The target was a DUF4142 domain-containing protein from Methylobacterium.

Target sequence: MTPRLCCSFSFWPLTRCVLGVSPLLICATPPASFAQPAQLAAKDGSTKALDAATFIRLAHSSAAVQARAAELAATRDTRSEAKVYAHRMVEFRREQLSRLEAAARDEKVDIPKQLEMEHRAIFENLEPLDHLELTRRYAEFQVQALEQEIEIYDRAAKAADERMRRLAAEISPDLRRYLDEARAIQIASRP

Starting binder: PPLTIATAYALLQSLFLRDSRDADRADRRGRGRDGRSRRRRRRRWRRAFKRLFDLLIELAASQ

Predicted complex (target, then binder):
């Protein structure tokens, strides 16, 4: 039922039989002389948080694209796994958009209308595809988009704005779950 | 009017879908005849789009 990722080592004395696990954790701490230049560079170039307006606009634009893509995949003659996924994605994106729009109102962020025109260019690459090609491109697009969305929400999770952190904490787990499902569909759709 | 970050992101997504079609066409013609060659090309392609996205997000964070 529930997997126990850490179940293999805590009940053994000395935990020497978990050498494949414990030594890997120790090996993740390289000598200070080798890590110092790279760690200083990474620390100095540490990931900046997105401000609330930028995050909301990016997240809303992405969710709007994905809602429309899911509507397309759900209503066309895509393969059944992709169609079931797409129906669930439509509902998820509807809820996500509602929450982002509420956050936009609370933060007084304007969501530009012109983004719908740029979104049209995306759908010109999907709409003319036949059922099998659409399934493959939809799944591939899902994997790419969800990976990028997770990175956007990871920056929101570190933001100073508590509303953005809460929104990211609530949404990011669902994005990760859908990413796993999208990867499975992508593998199943290969020729 | 100047490009917004969200506009640039939408254009990146459009480019991804177009390049995916081109890679698929090449695969069907047998250009990636073994799984190792196809897997290497796909990794390079994904890394390139990740780099573009990372640059976009860093630009967004510096505004």
């Amino acid at each position: 039922m529930t997997p126990r990722l850490c179940c293999s080592f805590s009940f053994w004395p000395l935990t020497r039989c978990v050498l494949g696990v414990s030594p890997l954790l120790i090996c993740a701490t390289p000598p200070a002389s080798f890590a110092q230049p790279a760690q200083l560079a990474a620390k100095d170039g540490s990931t900046k948080a997105l401000d609330a307006a930028t995050f909301i606009r990016l997240a809303h634009s992405s969710a709007a694209v994905q809602a429309r893509a899911a509507e397309l995949a759900a209503t066309r003659d895509t393969r059944s796994e992709a169609k079931v996924y797409a129906h669930r994605m439509v509902e998820f994106r509807r809820e996500q958009l509602s929450r982002l729009e509420a956050a936009a109102r609370d933060e007084k962020v304007d969501i530009p209308k012109q983004l719908e025109m740029e979104h049209r260019a995306i759908f010109e690459n999907l709409e003319p595809l036949d059922h099998l090609e659409l399934t493959r491109r939809y799944a591939e697009f899902q994997v790419q988009a969800l990976e990028q969305e997770i990175e956007i929400y990871d920056r929101a999770a570190k933001a100073a704005d508590e509303r953005m952190r809460r929104l990211a904490a609530e949404i990011s787990p669902d994005l990760r779950r859908y990413l796993d499902e999208a990867r499975a569909i992508q593998i199943a759709s290969r020729p | 009017p100047p490009l917004t970050i969200a506009t640039a992101y939408a254009l990146l997504q459009s480019l991804f879908l177009r390049d995916s079609r081109d890679a698929d066409r090449a695969d069907r013609r047998g250009r990636g005849r073994d799984g190792r060659s196809r897997r290497r090309r796909r990794r390079r392609w994904r890394r390139a789009f990740k780099r573009l996205f990372d640059l976009l997000i860093e630009l967004a964070a510096s505004q």

Every structure and every effect on binding described here was computed, and none was measured.

The first variant combined S20Y, D24K and F53L. Binder S20 had hydrogen-bonded to target E140, D24 had formed a salt bridge with target R137, and F53 had rested against target Q148, E151 and I152. Predicted binding was far weaker than for the starting design, which remained the baseline. The variant could not be placed reliably, though putting lysine beside an arginine may have turned attraction into repulsion.

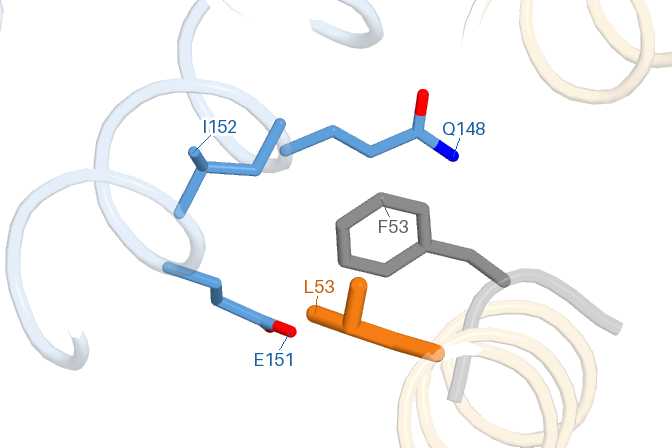
F53L overlaid on the earlier pose, with the old side chain gray, the new one orange, and target Q148, E151 and I152 blue. Dashes in these pictures mark polar contacts in a single prediction; the description keeps to bonds found in a majority of the models.

R21E and E58R reversed two binder charges. R21 had grazed target N125, L129 and R137, while E58 had paired with target R155. Predicted affinity fell sharply. The new glutamate only brushed target R137, and the arginine target S46, so the lost salt bridge may have contributed.

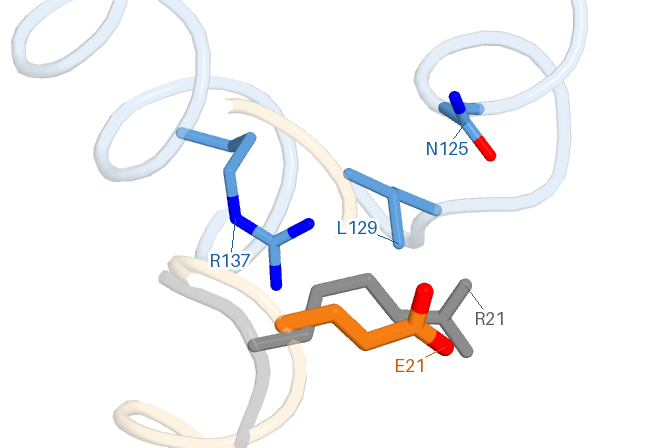
R21E beside target N125, L129 and R137.

Next came R28N, D54E and A61I, at positions that had lain near target E133, near E151 and against K48, respectively. Predicted binding was reduced. The isoleucine reached target T47, K48, L50 and R155, but binder K50 lost its salt bridge to target E151, perhaps outweighing the added packing.

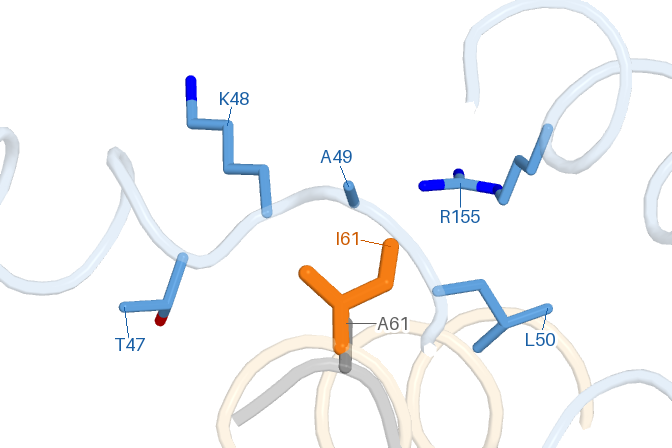
A61I among target T47, K48, L50 and R155.

L17H and I57A replaced a leucine nestled among target I122, N125, L126 and F141 and an isoleucine lying against target R155. This variant was expected to be a much weaker binder. No dependable pose emerged, but polar histidine probably suited that largely hydrophobic patch poorly.

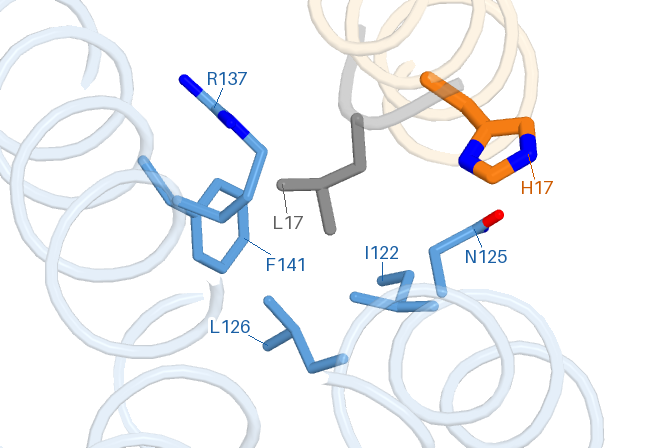
L17H overlaid on the earlier pose, with target I122, N125, L126 and F141.

I5P, T7Q and I57L altered residues that had contacted target L58, E118 and R155, respectively. Predicted affinity rose, and this variant became the baseline. The proline and glutamine touched their partners only lightly, while the leucine stayed against R155. Binder Y9 gained contact with target S62, and new hydrogen bonds joined binder S14 and R21 to target N125 and E124. The benefit may have come from a subtle reseating of the first helix.

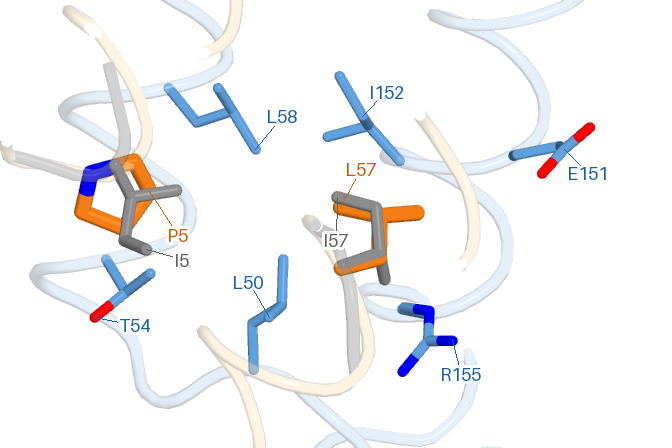
I57L and I5P with target L50, T54, L58 and R155.

Y9S, Q13Y and R21D followed. Binder Y9 had touched target L58 and S62 and hydrogen-bonded to Q148; Q13 had met target I122 and F141; R21 had engaged target L129 and the E124 backbone. The changes were predicted to destabilize the complex. The new tyrosine hydrogen-bonded to target S62 and the aspartate paired with target R137, but the serine scarcely reached target L58. Binder F49 also left target Q144 and Q148, so lost packing may have outweighed the new bonds.

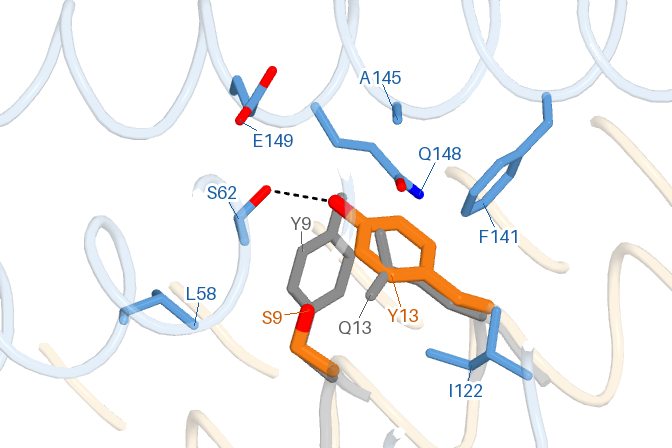
Q13Y and Y9S with target L58, S62, I122, F141 and Q148.

Y9W, Q13N and A60S revisited two of those sites and changed an alanine that had skimmed target L50 and T54. Predicted binding was weaker. Tryptophan kept the tyrosine's partners and added target E149 and I152, and asparagine still met target I122 and F141. Although binder A61 lost target K48, the contacts offered no clear explanation.

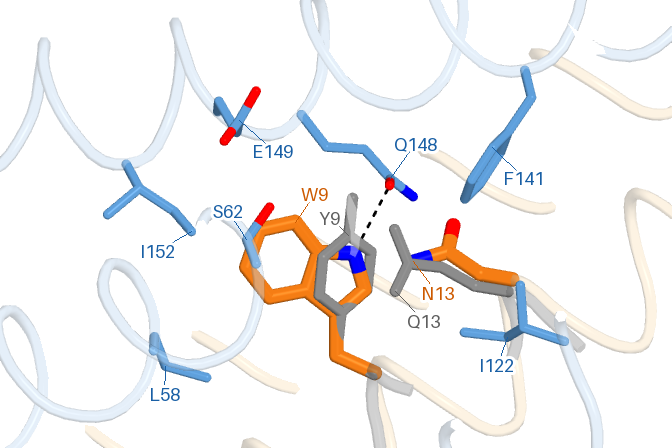
Y9W and Q13N with target L58, I122, F141, Q148 and I152.

S20M came with L59E. Binder S20 had touched target R137 and hydrogen-bonded to E140, whereas L59 had no lasting partner. The pair was predicted to stabilize the complex and was carried forward. Methionine lay against target R137 and E140, plausibly covering the hydrocarbon stems of these charged side chains. The pose shifted, letting binder Y9 and Q13 hydrogen-bond to target Q144 and binder L57 reach target L50. Neither change was tested alone.

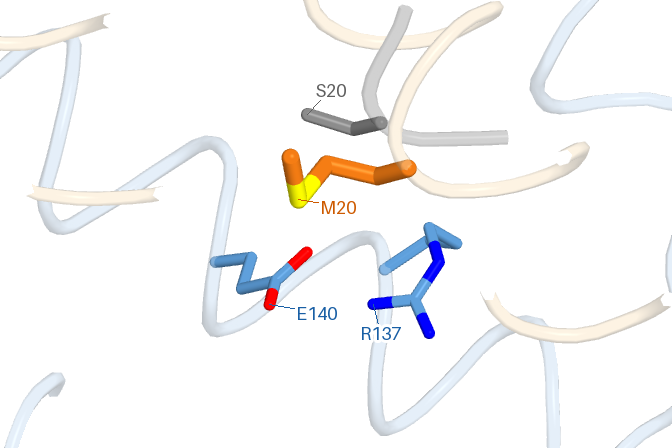
S20M beside target R137 and E140, with the old binder overlaid on the new pose.

R18K and R46L replaced one arginine that had brushed target N125 and another salt-bridged to target E147. Predicted affinity fell. The lysine made only glancing contacts and the leucine no steady ones. Losing the salt bridge, along with the hydrogen bonds to target Q144, was a likely cause.

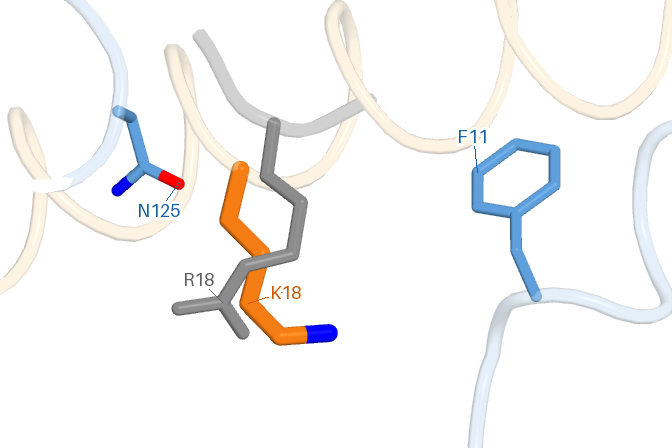
R18K near target F11 and N125.

Q13I and L17F were tried together. Binder Q13 had touched target I122 and F141 and hydrogen-bonded to Q144, while L17 had sat against target N125, L126 and F141. The result was expected to be a weaker binder. Both replacements found extra neighbours, but isoleucine's side chain could not hydrogen-bond, and binder Q7 lost target L115 and E118 as the pose moved. Either loss could have mattered.

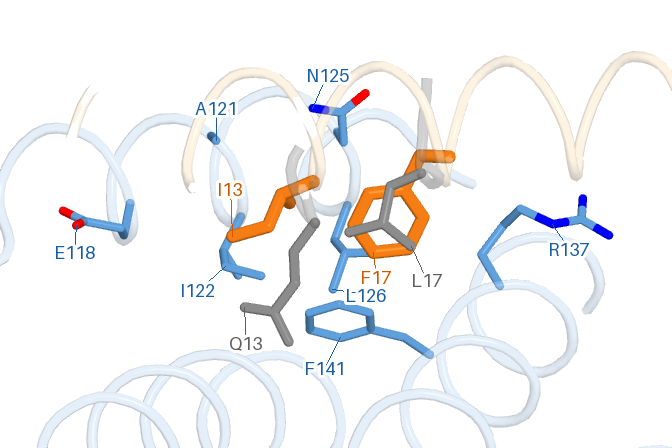
Q13I and L17F with target E118, I122, N125, L126 and F141.

Another variant carried A6M, D24R and F49V. Binder A6 had grazed target L58, S61 and L115, D24 had paired with target R137, and F49 had covered target Q144 and Q148. Predicted binding was greatly reduced. Methionine reached target R57, L58 and L115, but the arginine found no stable partner and the valine scarcely met the surface. The missing salt bridge and aromatic packing probably dominated.

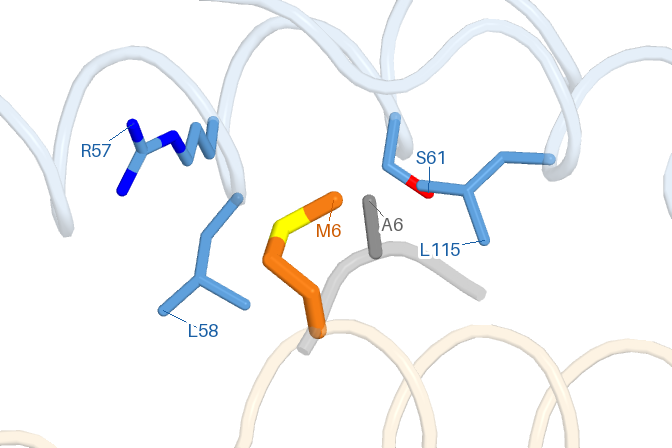
A6M among target R57, L58, S61 and L115.

L12E and R51K changed binder residues with no persistent target contact. Predicted affinity fell steeply. Neither replacement gained a partner, yet the pose shifted and the hydrogen bonds to target Q144 disappeared. Direct contacts did not explain this; a charge at position 12 might have disturbed the binder's own fold.

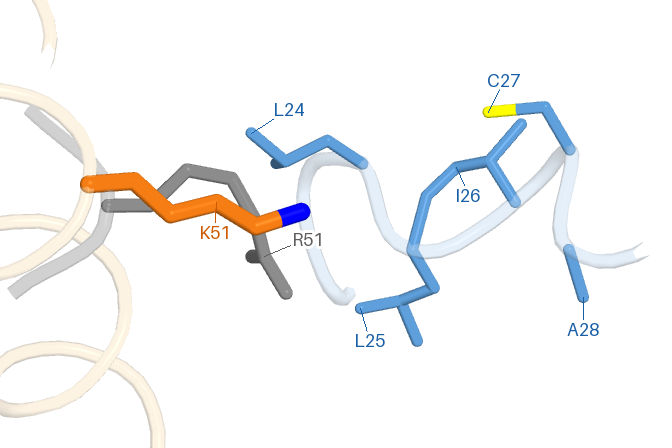
R51K with target L24, L25, I26, C27 and A28.

L17F was then paired with F49E. The leucine had contacted target N125, L126 and F141, and the original phenylalanine target Q144 and Q148. These changes were predicted to destabilize the complex severely. Binder F17 added target I122 and R137, and E49 hydrogen-bonded to target Q144, while binder Y9 and Q13 stopped doing so. Extra bulk at 17 or the lost ring at 49 may have unseated the helices.

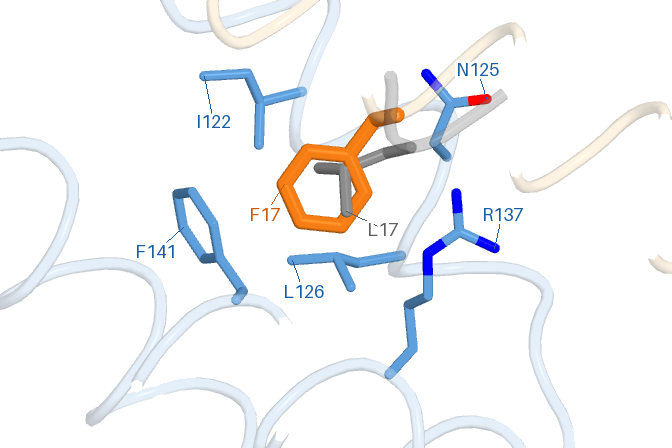
L17F among target I122, N125, L126, R137 and F141.

A10E and R21M replaced an alanine against target E118 and an arginine that had hydrogen-bonded to target N125 and touched L129. Predicted binding was much weaker. The binder adopted a different pose, with the glutamate bonded to target H119 and the methionine against target L72 and L134. Repulsion between the new glutamate and target E118 was a plausible trigger.

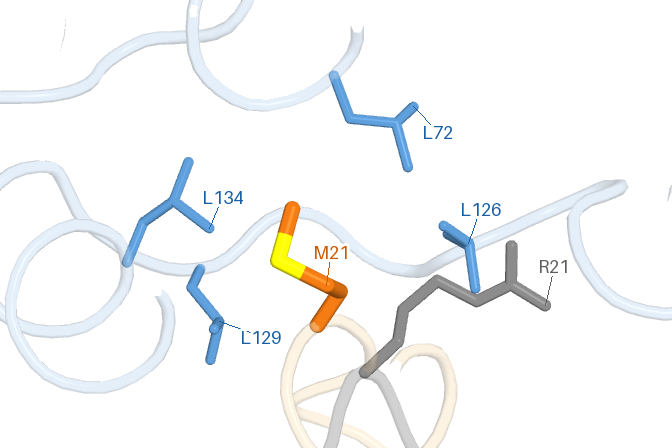
R21M with target L72, L126, L129 and L134, the old binder overlaid on the new pose.

A8V and R51Y involved two positions without a steady target partner. Predicted binding was essentially unchanged, and the baseline stayed. The valine remained unengaged, while the tyrosine met target F34 and P37. Salt bridges formed to target R136 and E133, but binder M20 lost target R137, so gains and losses may have cancelled.

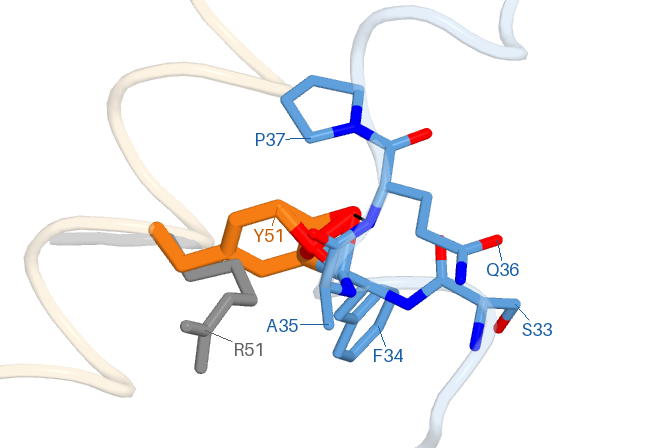
R51Y near target F34 and P37, with the old binder overlaid on the new pose.

Y9L and A10L changed adjacent residues. The tyrosine had hydrogen-bonded to target Q144 and touched Q148, and the alanine had contacted target E118. Predicted binding improved, making this the baseline. Binder L9 only skimmed target L58 and Q148, but L10 settled among target V65, L115, E118 and I122. Filling that mostly nonpolar hollow probably more than repaid the lost tyrosine contacts, although the changes were not separated.

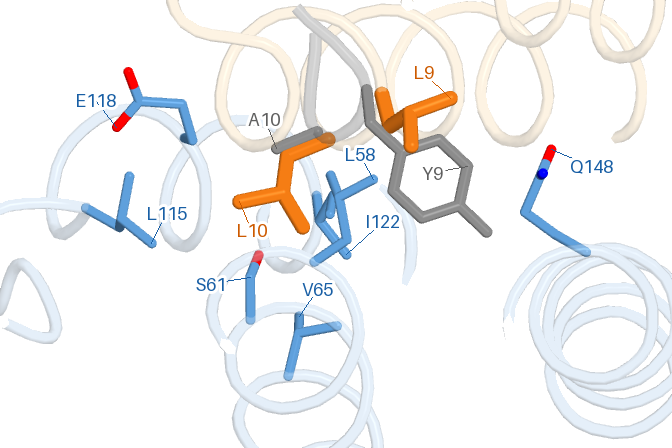
A10L and Y9L with target L58, V65, L115, E118, I122 and Q148.

L11F, L17F and R18K came next. Binder L11 had leaned on target E118, L17 on target N125, L126 and F141, and R18 lightly on target N125. This was expected to be a far weaker binder. The ring at 11 made no steady contact, and that at 17 traded target L126 for I122. Nearby binder S14, M20 and R21 all lost interactions, suggesting that the larger rings fitted poorly.

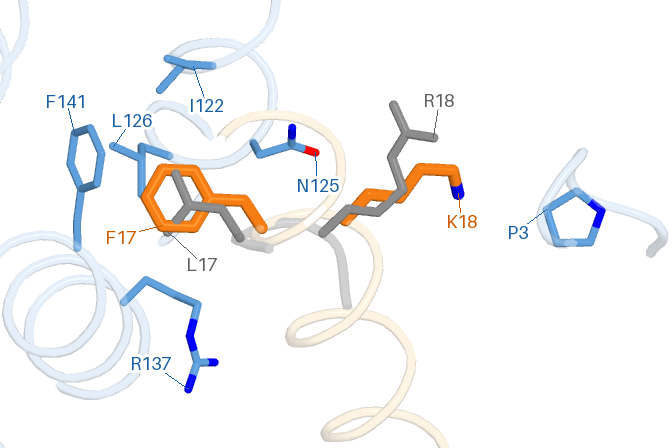
L17F and R18K with target P3, I122, N125, L126 and F141.

Q13N and R42K changed a glutamine that had touched target F141 and hydrogen-bonded to Q144, and an arginine close to the like-charged target R190. Predicted affinity fell. The lysine gained a salt bridge to target E140, but the shorter asparagine bonded to target Q148 in place of Q144, and binder M20 lost target R137. Glutamine's reach may have helped position the helix.

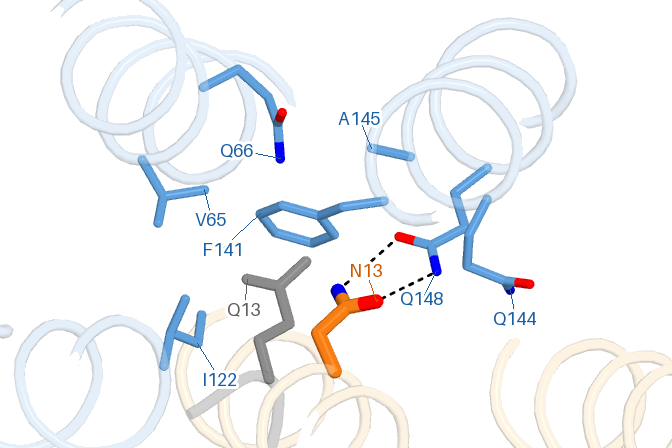
Q13N with target F141, Q144 and Q148.

The best design overall carried I5P, T7Q, Y9L, A10L, S20M, I57L and L59E, and its predicted binding was far stronger than the starting design's.

Final binder: PPLTPAQALLLLQSLFLRDMRDADRADRRGRGRDGRSRRRRRRRWRRAFKRLFDLLLEEAASQ

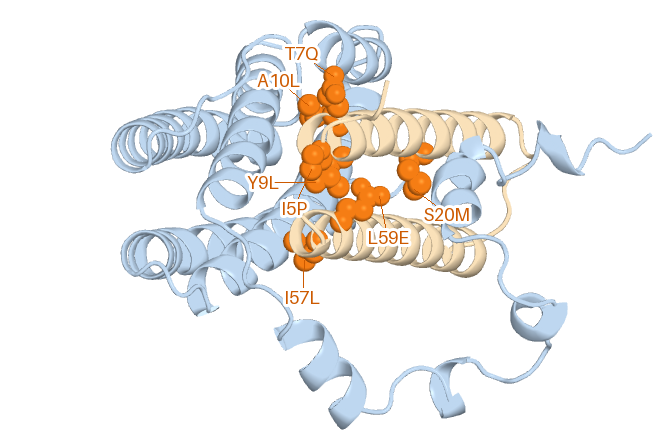
The final complex, with the target pale blue, the binder pale orange and the changed side chains as orange spheres.

For this target, the predictions favored a first helix with nonaromatic hydrophobic side chains at three sites: leucine at 10 against target V65, L115 and I122, leucine at 17 against target L126 and F141, and methionine at 20 across target R137 and E140. They also favored keeping binder Q13 within hydrogen-bonding reach of target Q144, and an acid at 24 opposite target R137. On the second helix, the preferred design kept aromatic F49 against target Q144 and F53 against target E151, I152 and R155, with binder R46 paired to target E147 and L57 against target L50.

The predictions disfavored variants with a negative charge at binder position 10, 12 or 49, a positive charge at 24, histidine or phenylalanine at 17, or any tested replacement of Q13. Because changes always came in groups, these preferences remained inferences, and extra contacts at one site often failed to raise predicted affinity when others were lost.